Mutating a nanobody against a cyanobacterial DUF7734 protein

The target is a DUF7734 domain-containing protein from Cyanobacterium.

Target sequence: MNNLLFKIEEYSKDNPQLVVVVQAQDNGQNLEIMTFRGFSSNLTGATEYDPDLPVLSSSGIILSVDLLQAPYNPVNPQYIQQNLTPAQFEANFLS

Starting nanobody, numbered sequentially along the chain: DVQLVESGGGLVQPGGSLRLSCAASGRTDSLYTMGWFRQAPGKEREFIGAILWGAGSAYYALSEKGRFTISRDNSKNTLYLQMNSLRPEDTAVYYCAASILFGGEDSDEFAYWGQGTLVTVSS

In silico complex, binder last:
């Protein structure tokens, strides 16, 4: 069910010049997740890093996906595509 | 302002290992990427790899083939570079760098720099 983030991570390995920013909701909290070169980082609030914990739980919901040129500048982002739904991203970039 | 101080450089024999440290201080709450570059004599500054500070995930130059590992101390503002199987061509000044951007590999994408630590690989 939550394999979309895994697919996004694989996409980012195949496209090392791109950053994928994911807006998600997990346990009632809004999360911003950045995926780059196969690794996902939670950009929402700096907390302790634990490599054994997923950035998005199995019940987390991806709301939208942005595609950007690396590096990601949150003050002046360089979007290639913005506000894609999960279905749009899958149809246009993962197929 | 941000200050970066490298340490751990020195003379090491071919095949040896060395761990470099970079202590960050100042306004580090606005930094998203910290990484390592090196510059051998007569060459351009070369990206080695970096870590996304908030998540602790490291990424490396596409040319890097697994001899170097970047890590951080979760309890401190310290970045590490573990170098294994060192060769004479690894002789360089190694720089710590930091950025307000997420990701990046070009030196102009990093706003803050340490003064460097010399690593010499020689018999």
């Amino acid at each position: 069910m939550n394999n979309l983030l895994f697919k996004i991570e694989e996409y980012s390995k195949d496209n090392p010049q791109l950053v994928v920013v994911v807006q998600a909701q997990d346990n009632g909290q809004n999360l911003e997740i950045m995926t780059f070169r196969g690794f996902s980082s939670n950009l929402t609030g700096a907390t302790e890093y634990d490599p054994d914990l997923p950035v998005l739980s199995s019940s987390g919901i991806i709301l939208s996906v942005d595609l950007l040129q690396a590096p990601y500048n949150p003050v002046n982002p360089q979007y290639i595509q913005q506000n894609l739904t999960p279905a749009q991203f899958e149809a246009n970039f993962l197929s | 302002d941000v200050q970066l101080v490298e340490s751990g450089g020195g003379l090491v024999q071919p095949g040896g290992s060395l761990r470099l440290s970079c202590a960050a201080s100042g306004r580090t709450d606005s930094l998203y990427t910290m990484g390592w570059f090196r510059q051998a004599p007569g060459k351009e500054r070369e990206f080695i790899g970096a870590i996304l500070w908030g998540a602790g995930s490291a990424y490396y130059a596409l040319s890097e083939k697994g001899r170097f590992t970047i890590s951080r101390d979760n309890s401190k503002n310290t970045l590490y570079l573990q170098m294994n199987s060192l060769r004479p061509e690894d002789t360089a000044v190694y720089y710590c760098a930091a950025s307000i951007l997420f990701g990046g590999e070009d030196s102009d994408e990093f706003a803050y720099w340490g003064q460097g630590t010399l690593v010499t690989v020689s018999s």

All structures and binding outcomes here are computed predictions, not assay measurements.

1. Binder L101, in CDR3, rests against target loop residues P71 and N73. What does L101->E do? Predicted affinity falls, and the starting design remains the current lead. The candidate has no reliable pose, but a plausible reason is that a carboxylate is costly to bury against a proline ring that suits leucine.

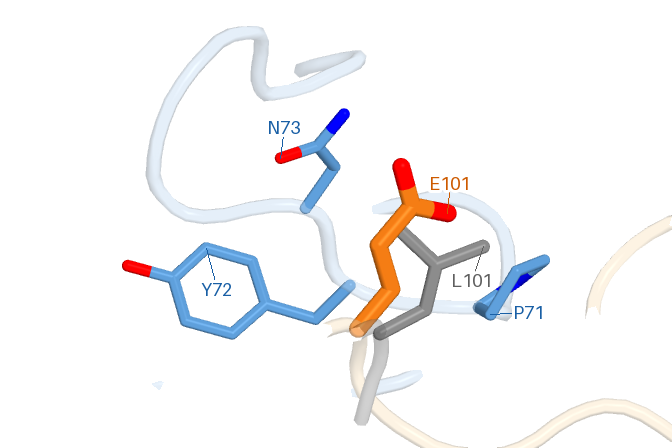
L101->E laid onto the earlier design's pose, with the old side chain gray, the new one orange and target P71, Y72 and N73 blue. These views use one predicted model apiece and draw its polar contacts as dashes; the description keeps to bonds found in a majority of the models.

2. Binder E105, also in CDR3, forms a salt bridge with target R37. How does E105->Y fare? It is less likely to bind, by the model, and is dropped. Its placement is uncertain, though a neutral tyrosine cannot supply the charge that pairs with arginine, which probably explains the loss.

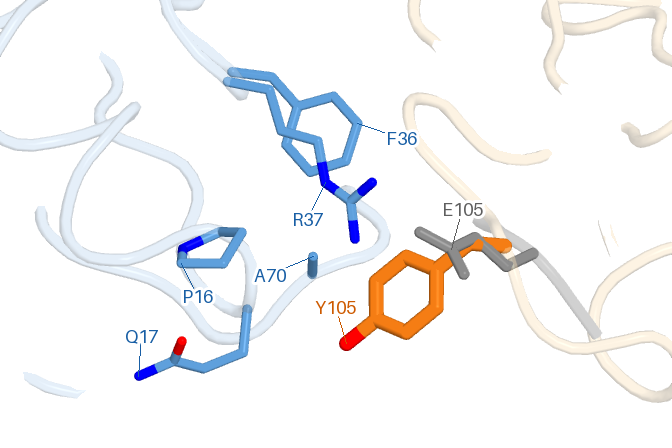
E105->Y with target P16, Q17, F36, R37 and A70.

3. Binder G103, in CDR3, only grazes target F36 and P71. What follows from G103->L? Predicted affinity falls sharply, so glycine stays. No dependable pose emerges. There may be no room for a side chain, or the loop may need a backbone shape that glycine adopts most easily.

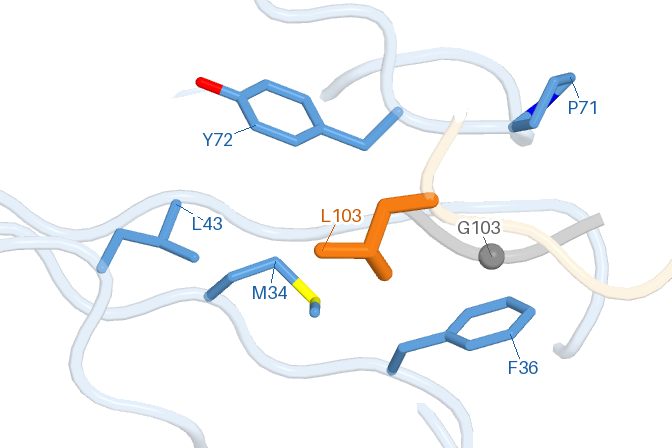
G103->L with target M34, F36, L43, P71 and Y72.

4. In the binder's CDR2, L52 lies against target M34 and G56 brushes target Y49. What happens when both change along with G103, in L52->Y/G56->W/G103->L? The candidate is much less likely to bind, by the model, and is discarded. It cannot be placed reliably. G103->L could account for the loss alone, so the CDR2 mutations cannot be judged.

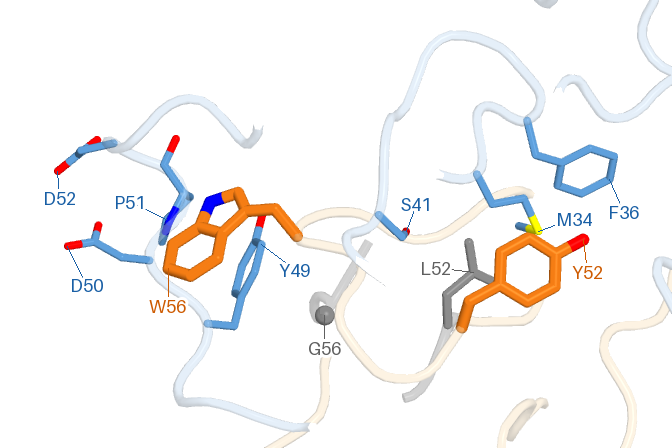
L52->Y/G56->W laid onto the earlier design's pose, with target M34, F36, S41, Y49, D50, P51 and D52.

5. Binder Y59, in CDR2, sits against target F36 and R37. What is the effect of Y59->H? Predicted affinity falls, and tyrosine is retained. The new contacts are uncertain, but the smaller, more polar histidine probably covers the phenyl ring and the arginine side chain less well.

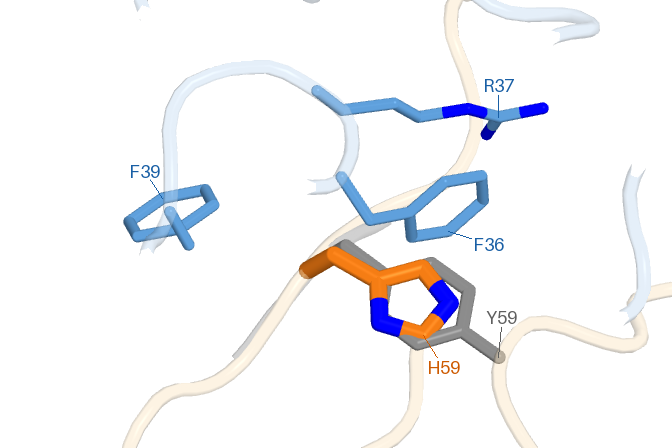
Y59->H with target F36, R37 and F39.

6. Binder F102, in CDR3, nestles among target M34, L43, Y72 and P74, and its backbone hydrogen-bonds to that of Y72. Binder Y59 and G103 both border target F36. How does Y59->W/F102->Q/G103->F compare with the current lead? Predicted affinity falls steeply, and none of the mutations is kept. There is no trustworthy pose. Putting a polar amide in a hydrophobic patch and replacing G103 are both plausible causes, but their effects cannot be separated from that of Y59->W.

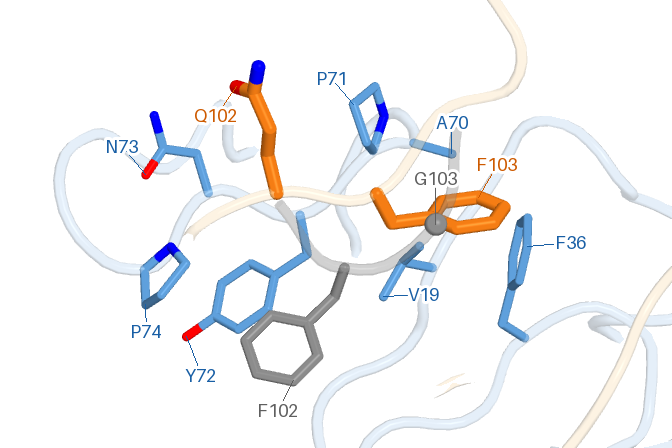
F102->Q/G103->F laid onto the earlier design's pose, with target V19, F36, A70, P71, Y72, N73 and P74.

7. Binder G104, in CDR3, makes only glancing contact with target F36 and P71. What comes of G104->V? By the model, the candidate is less likely to bind, so the current lead stands. Its pose is unresolved. A branched valine may crowd the interface or restrict the turn of the loop.

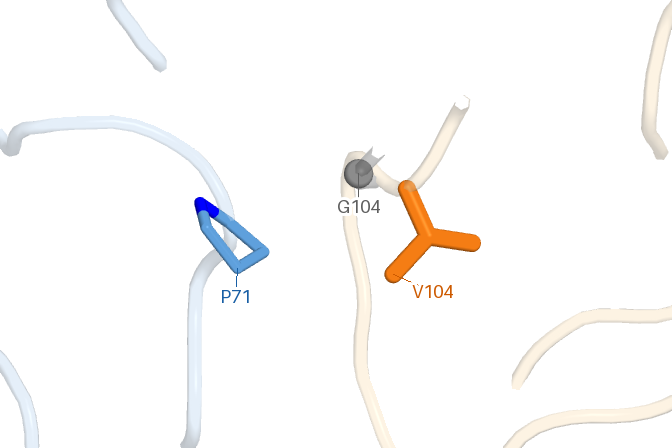
G104->V with target P71.

8. In the binder's CDR3, F102 occupies the patch around target M34 and L43, D106 has no lasting target contact, and E109 leans on target P71. What does F102->Y/D106->R/E109->D do? Predicted affinity rises, and this candidate becomes the current lead. Y102 keeps the same neighbors and the backbone hydrogen bond, R106 finds no steady partner, and D109 still meets P71. The contacts do not explain the gain, and no single mutation can take the credit.

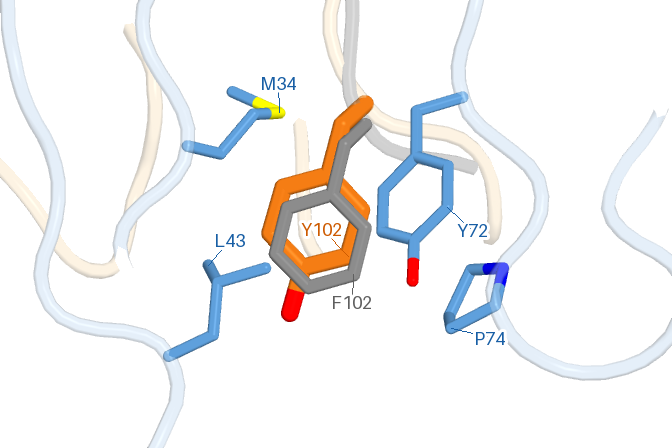
F102->Y with target M34, L43, Y72 and P74.

9. Binder Y102 now lies among target M34, L43, Y72 and P74. How does Y102->N turn out? It is far less likely to bind, by the model, and Y102 stays. No clear pose is found. Asparagine could still make a backbone hydrogen bond, so the loss suggests that this nonpolar patch needs the broad surface of a ring.

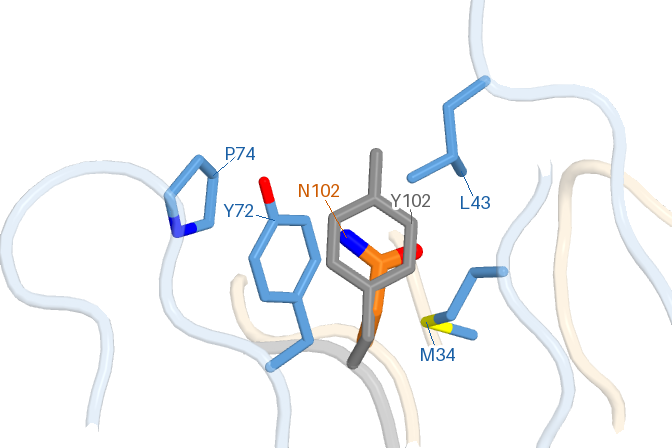
Y102->N with target M34, L43, Y72 and P74.

10. Binder G103 still just skims target F36 and P71. What about G103->K? Predicted affinity falls a long way, and the mutation is dropped. The pose is again uncertain. Since a flexible, charged side chain and a hydrophobic one both cost heavily, the constraint is probably space or backbone shape rather than polarity.

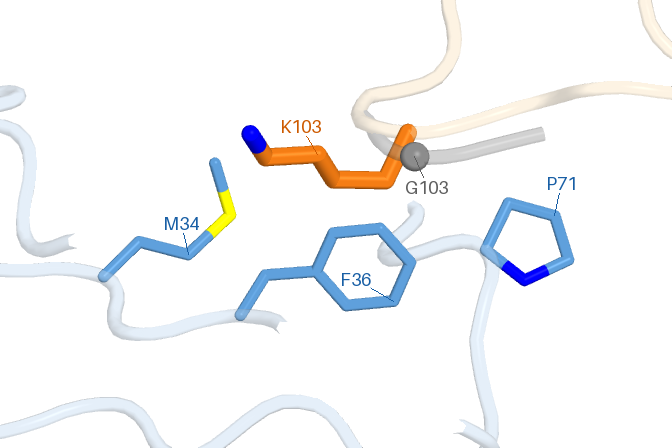
G103->K with target M34, F36 and P71.

11. Binder S57, in CDR2, touches F39 on a target strand. What results from S57->W? The candidate is more likely to bind, by the model, and takes over as the current lead. W57 reaches target F36 and R37 as well as F39. Nearby, binder A55 leaves target S41 and gains a hydrogen bond between its backbone and that of target Y49. Burying more of the aromatic surface is a likely reason, perhaps helped by the new bond.

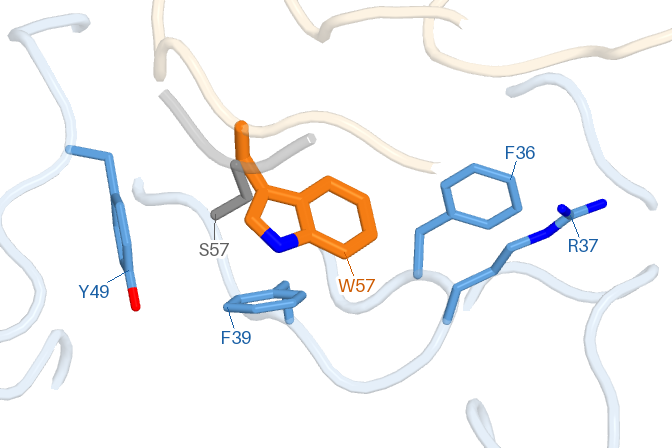
S57->W with target F36, R37, F39 and Y49.

12. Binder Y59 continues to cover target F36 and R37. How does Y59->L fare? Predicted affinity falls sharply, leaving the current lead in place. The candidate has no settled pose. Taken with the histidine result, this suggests that the position needs tyrosine's large, flat side chain, and that hydrophobicity alone is not enough.

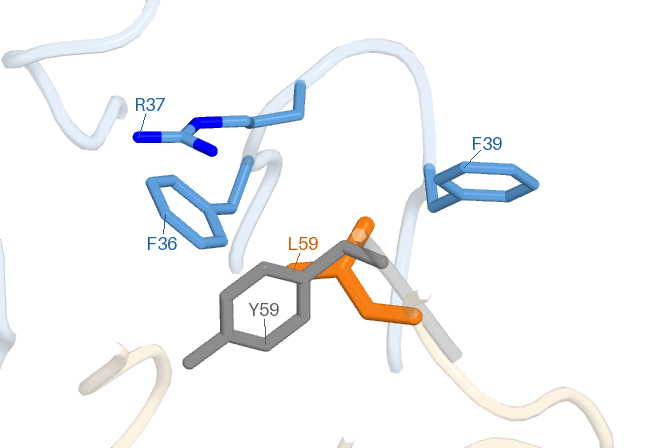
Y59->L with target F36, R37 and F39.

13. Binder W57 spans target F36, R37 and F39. What does W57->L change? Predicted affinity holds roughly level, and the current lead keeps W57. Leucine retains F39 and touches target Y49 in place of F36 and R37. Hydrophobic cover for F39 therefore seems to matter more than an aromatic ring.

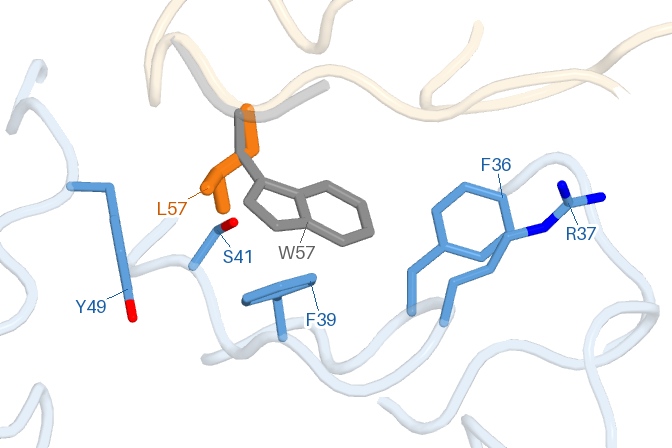
W57->L with target F36, R37, F39, S41 and Y49.

14. Binder Y59 contacts target F36 and R37, binder Y102 fills the patch around target M34, and binder E105 pairs with R37. What is the result of Y59->M/Y102->F/E105->D? The candidate is much less likely to bind, by the model, and is set aside. Its contacts cannot be read reliably. Phenylalanine already fits position 102 in the starting design, so suspicion falls on the lost ring at 59 and the shorter acid at 105, though neither mutation is isolated.

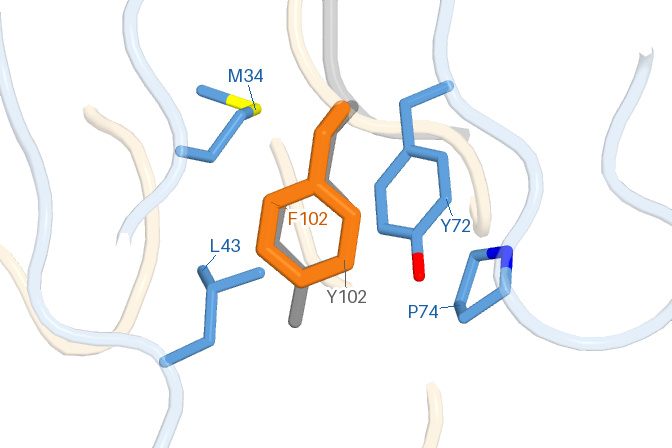
Y102->F with target M34, L43, Y72 and P74.

15. In the current lead, binder L52 makes only faint contact with target M34. What follows from L52->T? Predicted affinity falls, so leucine stays. T52 touches M34 just as lightly, but other contacts shift. Binder A55 gives up its backbone bond to target Y49 and returns to target S41, the backbone of binder G56 bonds to Y49 instead, and binder framework residue R72 loses a salt bridge with target E48. Leucine may help indirectly, by holding CDR2 in position.

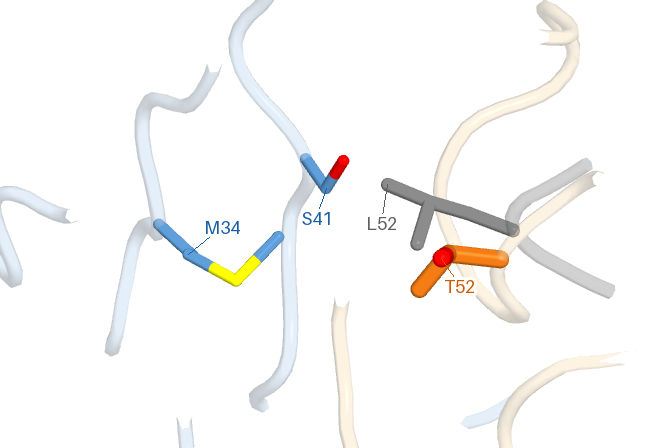
L52->T with target M34 and S41.

16. Binder G54, in CDR2, brushes target loop residues T47 and E48. What does G54->K do? Predicted affinity rises, and the mutation joins the current lead. K54 lies against target A46, so its long aliphatic stem probably adds useful packing. Its charge may also suit the nearby E48, although no salt bridge between them appears.

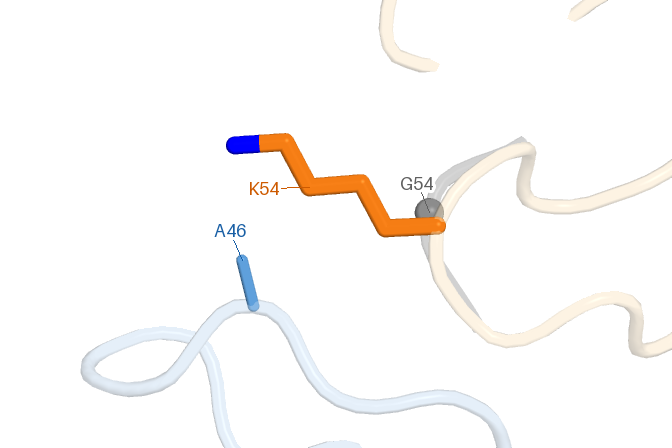
G54->K with target A46.

17. Binder W57 now rests on target R37 and F39. How does W57->N compare? It is less likely to bind, by the model, and is not kept. N57 still touches F39 and hydrogen-bonds to target S41. Binder L52, Y59 and L62 gain contact with target M34, F39 and P16 respectively, while binder A55 loses F39. These gains apparently do not repay the lost nonpolar bulk, consistent with the results for serine and leucine here.

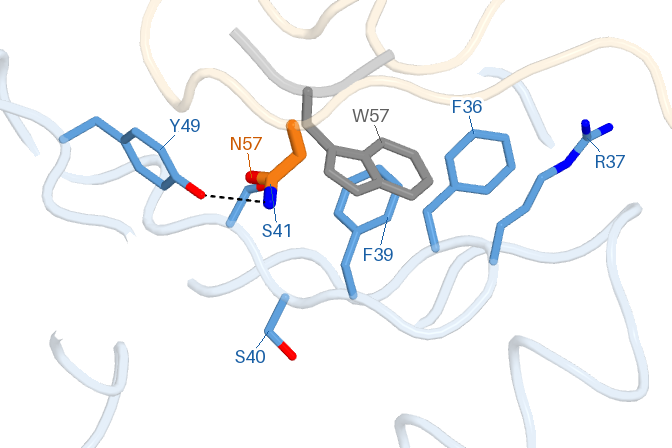
W57->N with target F36, R37, F39, S40, S41 and Y49.

The best design carries G54->K/S57->W/F102->Y/D106->R/E109->D. By the model, it is far more likely to bind than the starting nanobody, and its interface is predicted with moderate confidence.

Final sequence: DVQLVESGGGLVQPGGSLRLSCAASGRTDSLYTMGWFRQAPGKEREFIGAILWKAGWAYYALSEKGRFTISRDNSKNTLYLQMNSLRPEDTAVYYCAASILYGGERSDDFAYWGQGTLVTVSS

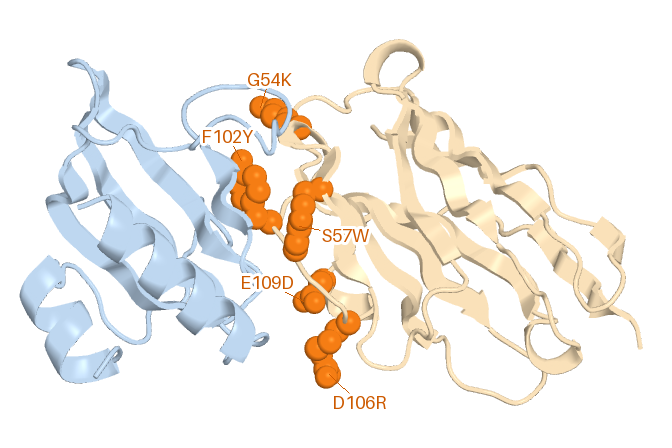
The final complex, with the target pale blue, the binder pale orange and the side chains that differ from the start as orange spheres.

In the binder's CDR3, the predictions favor an aromatic residue at 102, set among target M34, L43, Y72 and P74 and hydrogen-bonded to the Y72 backbone. Around it they favor nonpolar leucine at 101 against target P71 and N73, glycines at 103 and 104, and glutamate at 105 to pair with target R37. Binder R106 and D109 arrive together with Y102, so their separate value is unknown.

In CDR2, the predictions favor tyrosine at 59 against target F36, a sizeable hydrophobic residue such as tryptophan or leucine at 57 over target F39, leucine at 52, and lysine at 54 beside target A46. The modelled interface also includes backbone hydrogen bonds from binder A55 to target Y49 and from binder Y60 to target R37, plus the salt bridge between binder R72 and target E48.

The changes to avoid, on these predictions, are above all a large side chain at binder position 103 and loss of the ring at 59 or 102. Valine at 104, an acid at 101, tyrosine in place of the acid at 105, histidine at 59 and small polar residues at 52 or 57 also lower predicted affinity.